The binder covers a patch of helices and adjoining loops on a DUF2513 domain-containing protein from Pseudoramibacter, a surface that mixes greasy side chains with polar and charged ones. The binder is an antibody Fv, numbered sequentially along each chain. Nothing here was measured: all structures and effects on binding are computed.

Target: MKLNNDCVRDILLCIEGLSFGQTLEIPDLLNAYPQYSEDELTYTCLKLSEANLIECQIYTYINMSVPGISRIMDLTSEGHQFINKIRDKTVWAKIKSKLPEAVINSIPALIQAINSLAMK

Starting design: VH: EVQLVESGGGLVQPGGSLRLSCAASGFILFLSQMNWVRQAPGKGLEWVSYITAVDGDTYYADSVKGRFTISRDNAKNSLYLQMNSLRAEDTAVYYCARAVYHKVRGGRYPVMEYWGQGTLVTVSS VL: DIVMTQSPLSLPVTPGEPASISCRSSQSLLDSNGVNLLDWYLQKPGQSPQLLIYLASYRLSGVPDRFSGSGSGTDFTLKISRVEAEDVGVYYCMQDYGLPTFGQGTRLEIK

The starting design, our first lead, rests heavy-chain Phe30 against target Cys14, Gly17 and Leu18.

Heavy-chain Tyr101 touches target Asn31 and Pro34, while heavy-chain Arg108 lies against Pro34 and hydrogen-bonds to its backbone. Does Y101R with R108Q help or hurt?

Result: Neither, by prediction, so the lead stands. Arg101 hydrogen-bonds to the backbone of target Ala32, and Gln108 to target Gln35. One set of polar contacts seems to replace another of similar worth.

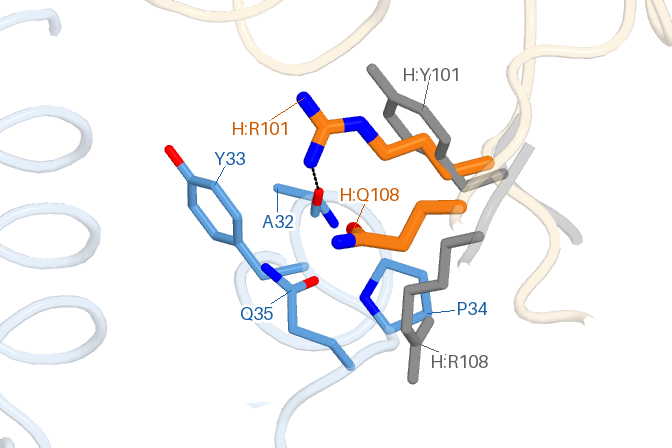
Heavy-chain Y101R and R108Q near target Ala32, Pro34 and Gln35, with old side chains gray, new ones orange and target residues blue. In every panel, a dashed line is a polar contact in that particular model; the discussion ignores those that don't recur across predictions.

Heavy-chain Asp55 and Asp57 form salt bridges with target Lys89, and heavy-chain Ile28 grazes target Leu18 and residues 22 to 24. Does binding get worse or better with I28A, D55Y and D57F?

Result: Much worse, the prediction says. The mutant has no reliable placement on the target. Losing both acids beside a lysine is a plausible cause, though Ile28 changes too.

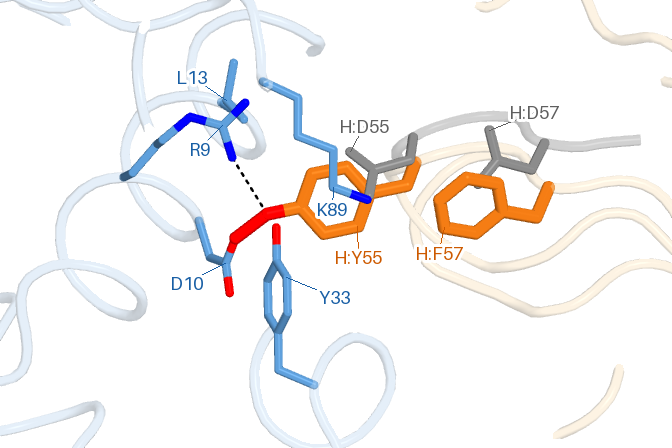
Heavy-chain D55Y and D57F near target Arg9, Leu13 and Lys89.

The next mutant alters the same Lys89-binding acids and heavy-chain Arg98, which brushes target Asn31. Evaluate D55W, D57E and R98T: better binder, worse binder, or equivalent?

Result: A far worse predicted binder, with no dependable pose. Keeping a negative charge at 57 is not enough in this combination.

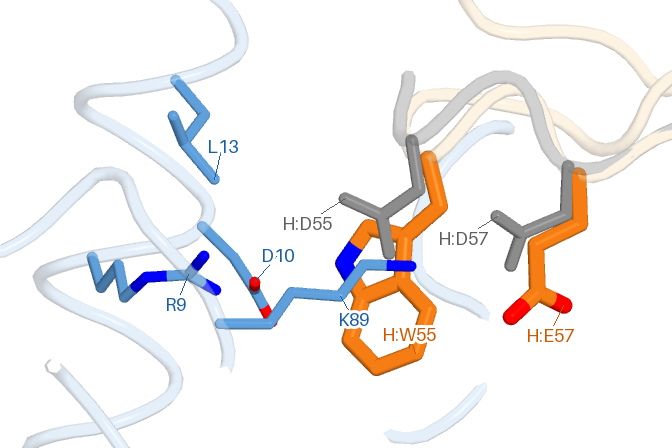
Heavy-chain D55W and D57E, laid onto the lead's pose, near target Arg9, Leu13 and Lys89.

Heavy-chain Val54 touches target Tyr33, Asp55 pairs with target Lys89, and Arg108 meets target Pro34. Do V54I, D55W and R108G help or hurt?

Result: They are predicted to hurt badly, leaving the pose uncertain. This mutant and the previous two all put an aromatic ring at 55, suggesting that a bulky, uncharged group suits this basic spot poorly. None tests that substitution alone.

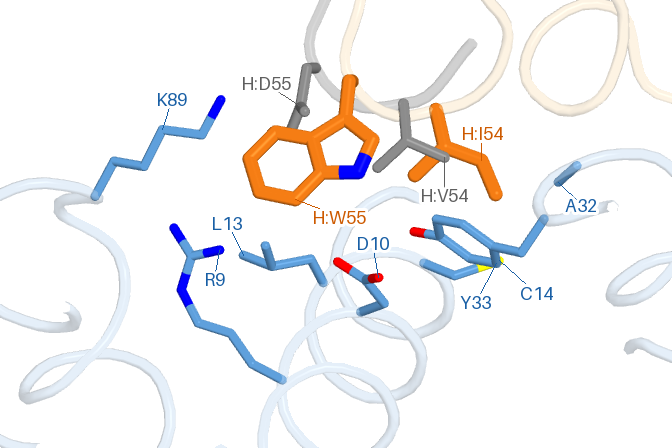
Heavy-chain V54I and D55W near target Arg9, Tyr33 and Lys89.

Heavy-chain Lys103 has no lasting target contact, and Arg108 holds target Pro34. Is binding worse or better with K103L and R108T?

Result: Much better, most likely, and this becomes the current lead. Leu103 and Thr108 both settle against target Pro34 and Gln35. A proline ring offers a nonpolar surface, which probably suits these uncharged side chains better than long, charged ones.

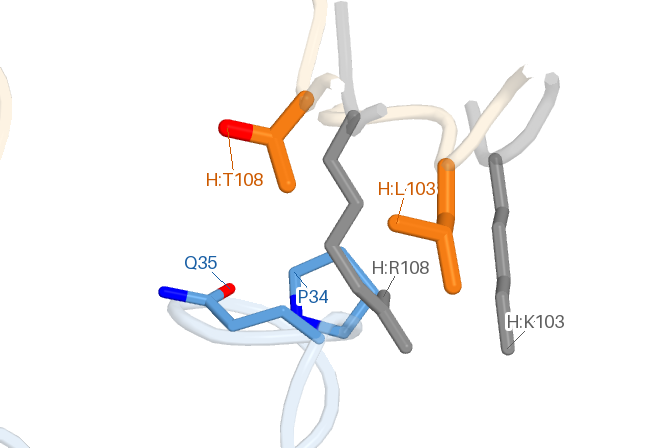
Heavy-chain K103L and R108T by target Pro34 and Gln35, with the old binder laid onto the new pose.

Heavy-chain Thr108 now lies against target Pro34 and Gln35. Evaluate the reversal T108R: better, worse, or equivalent?

Result: A worse binder, as modelled, so Thr108 stays. Arginine adds a hydrogen bond to the backbone of target Ala32 and reaches Tyr33, but heavy-chain Tyr101 loses its contact with Ala32. A compact residue appears to fit better, even with fewer contacts.

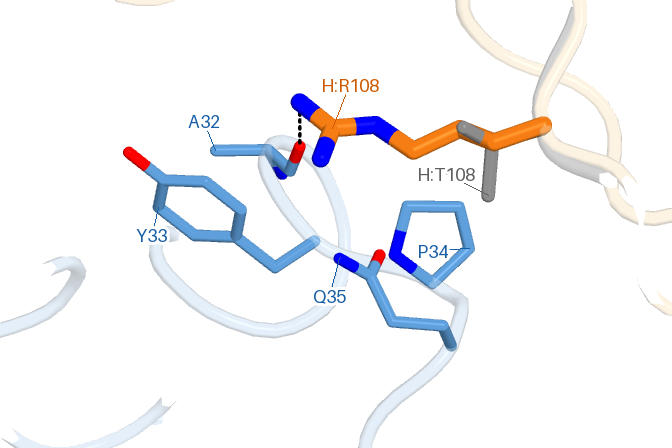
Heavy-chain T108R near target Ala32, Tyr33, Pro34 and Gln35.

Heavy-chain Asp55 still rests against target Lys89 in a salt bridge. Does D55E help or hurt?

Result: It is predicted to help, and joins the current lead. Glu55 makes its salt bridge with target Arg9 and touches Leu13 and Lys89, while heavy-chain Val54 gains target Cys14. The extra methylene presumably adds reach and packing without giving up the charge.

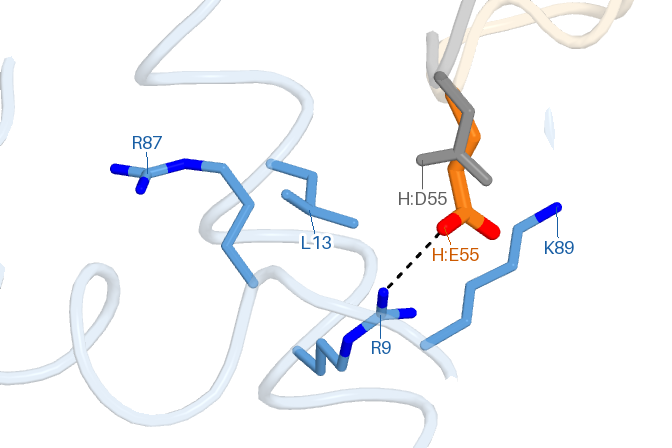
Heavy-chain D55E near target Arg9, Leu13 and Lys89.

Heavy-chain Tyr101 touches target Ala32 and Pro34, heavy-chain Thr108 touches Pro34 and Gln35, and light-chain Leu60 has no regular target contact. Does binding get worse or better with heavy-chain Y101P and T108V plus light-chain L60F?

Result: Better, most likely, and all three are carried forward. Pro101 and Val108 keep the same partners, and Phe60 remains uninvolved. Heavy-chain Asn74 gains a hydrogen bond to target Gln22, while Val54 leaves target Tyr33. Proline may stiffen the loop and valine removes a hydroxyl beside a nonpolar ring, but the credit cannot be divided.

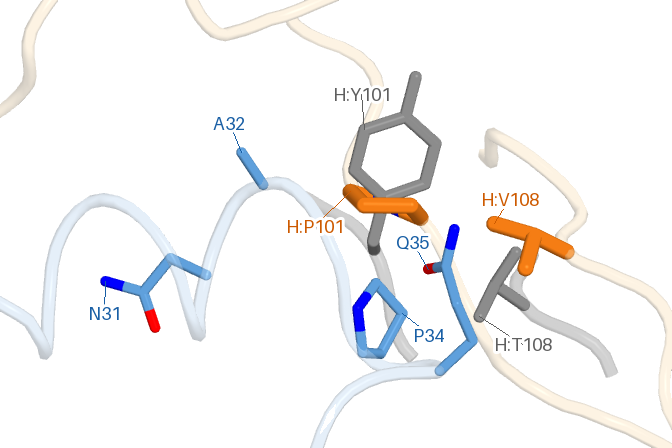
Heavy-chain Y101P and T108V near target Ala32, Pro34 and Gln35.

Heavy-chain Leu31 sits against target Cys14, and Ile28 skims target residues 22 to 24 and Asp28. Evaluate I28N with L31I: better, worse, or equivalent?

Result: A far worse predicted binder. Ile31 contacts target Asp28 and Ala32 instead of Cys14, and Asn28 only brushes target Leu18 and Leu24. Isoleucine's earlier branching, a polar group near leucines, or both could be responsible.

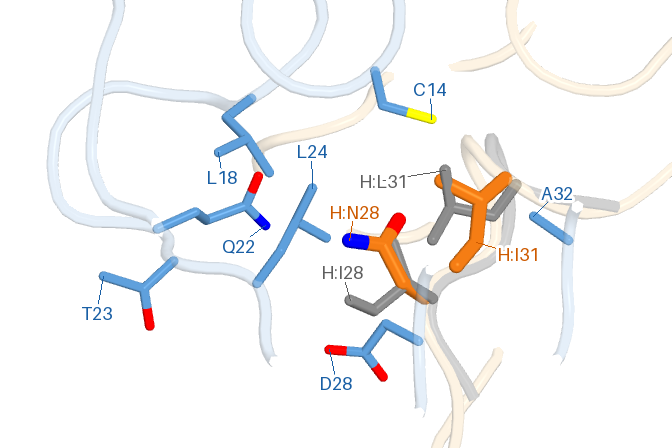
Heavy-chain I28N and L31I near target Cys14, Leu18, Leu24, Asp28 and Ala32.

In the current lead, heavy-chain Leu31 keeps its contact with target Cys14. Does L31A alone help or hurt?

Result: It hurts predicted binding. Ala31 scarcely reaches target Ala32 and misses Cys14. Heavy-chain Pro101 also loses Ala32, and Asn74 its bond to target Gln22. A methyl group seems too small to fill leucine's place.

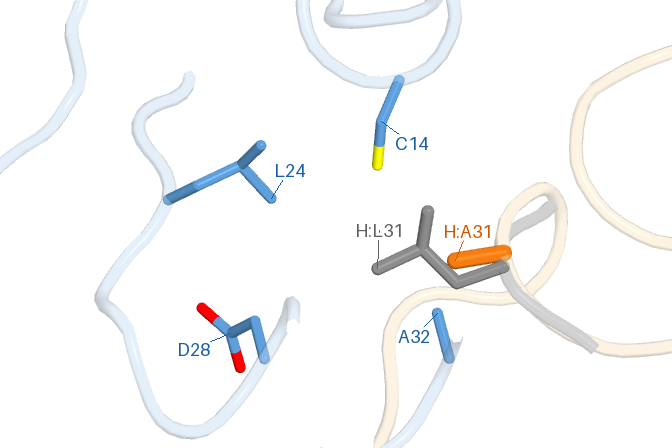
Heavy-chain L31A near target Cys14, Leu24, Asp28 and Ala32.

Heavy-chain Leu31 and Val54 both touch target Cys14, with Val54 also meeting Leu13. Is binding worse or better with L31M and V54H?

Result: Much worse, by prediction. Met31 spreads across target Cys14, Leu24, Asp28, Leu29 and Ala32, and His54 hydrogen-bonds to target Tyr33. However, heavy-chain Glu55 and Asp57 lose their salt bridges to target Arg9 and Lys89. That loss probably outweighs the gains, and either substitution could cause it.

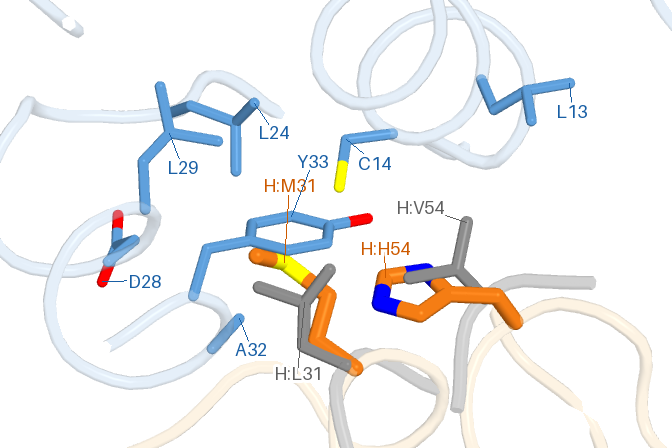
Heavy-chain L31M and V54H near target Leu13, Cys14, Leu24, Ala32 and Tyr33.

Heavy-chain Ile28 makes glancing contact with target Gln22, Thr23, Leu24 and Asp28. Evaluate I28P: better, worse, or equivalent?

Result: A worse binder in the model. Pro28 grazes only target Asp28, and heavy-chain Asn74 loses its bond to target Gln22. Such light contacts explain little, though proline may distort the loop carrying heavy-chain Phe30 and Leu31.

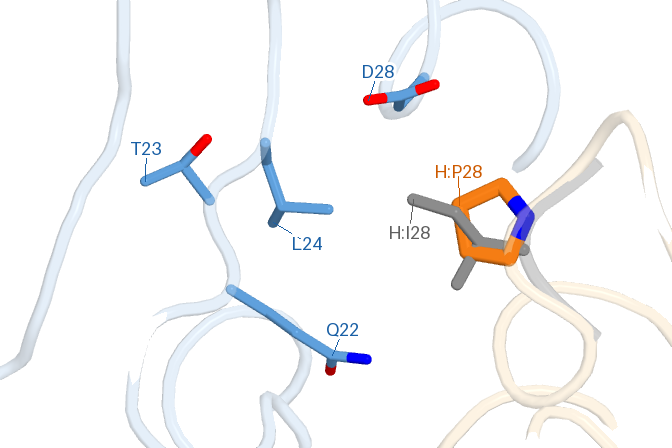
Heavy-chain I28P near target Gln22, Thr23, Leu24 and Asp28.

Heavy-chain Leu103 leans on target Pro34 and Gln35. Does L103F help or hurt?

Result: Neither, most likely, so leucine stays. Phe103 covers the same residues, while heavy-chain Val108 loses Pro34. The larger ring may simply take over its neighbor's share.

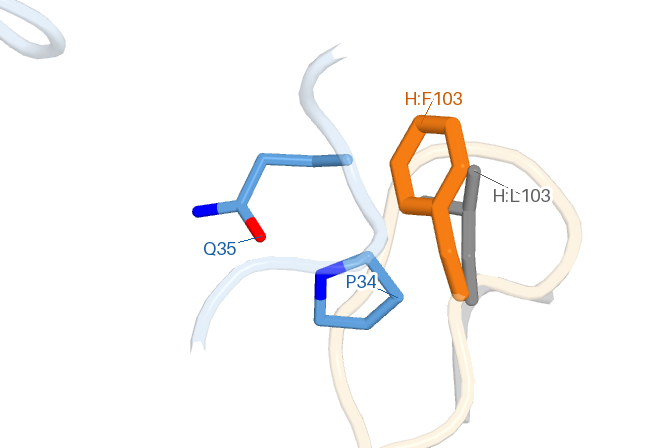
Heavy-chain L103F beside target Pro34 and Gln35.

Heavy-chain Glu55 pairs with target Arg9 and touches Leu13 and Lys89, while heavy-chain Leu103 covers target Pro34 and Gln35. Does binding get worse or better with E55D and L103K?

Result: Worse, most likely, and the lead is unchanged. Asp55 bridges both Arg9 and Lys89 but loses Leu13, and Lys103 keeps leucine's partners. The decline agrees with the earlier gain from D55E, though lysine's share is unknown.

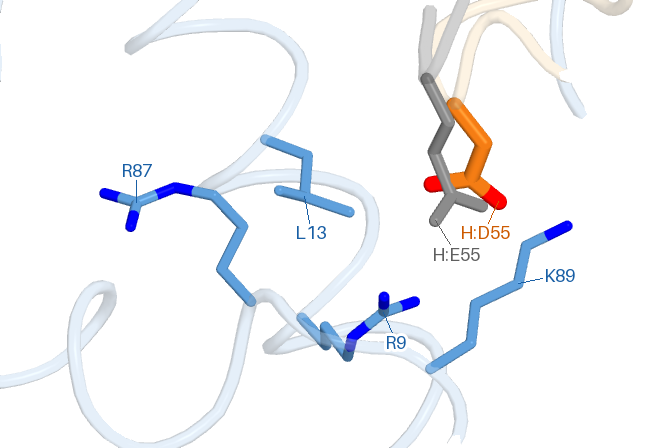
Heavy-chain E55D near target Arg9, Leu13 and Lys89.

The best design carries heavy-chain D55E, Y101P, K103L and R108V with light-chain L60F. It has a confidently modelled interface and is predicted to bind far better than the start.

Final design: VH: EVQLVESGGGLVQPGGSLRLSCAASGFILFLSQMNWVRQAPGKGLEWVSYITAVEGDTYYADSVKGRFTISRDNAKNSLYLQMNSLRAEDTAVYYCARAVPHLVRGGVYPVMEYWGQGTLVTVSS VL: DIVMTQSPLSLPVTPGEPASISCRSSQSLLDSNGVNLLDWYLQKPGQSPQLLIYLASYRFSGVPDRFSGSGSGTDFTLKISRVEAEDVGVYYCMQDYGLPTFGQGTRLEIK

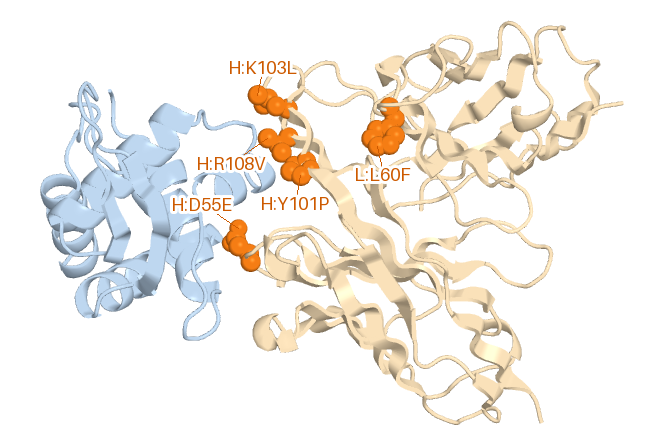
The final complex, with the target pale blue, the binder pale orange and side chains that differ from the start as orange spheres.

The predictions favor an interface carried by the heavy chain. Target Leu13, Cys14 and Leu18 take nonpolar partners, supplied by heavy-chain Phe30, Leu31 and Val54, with Ile28 alongside. Target Arg9 and Lys89 call for acids, glutamate at 55 and aspartate at 57. Target Ala32, Pro34 and Gln35 suit uncharged residues: proline at 101, leucine or phenylalanine at 103, and valine or threonine at 108. Framework Asn74 and Ala75 add hydrogen bonds to the target's Gly17 to Gln22 stretch.

The predictions argue against alanine at heavy-chain 31, proline at 28 and arginine at 108. Less certainly, since they were tried only in combination, they disfavor aromatics at 55 and changes that gain contacts at the expense of the salt bridges.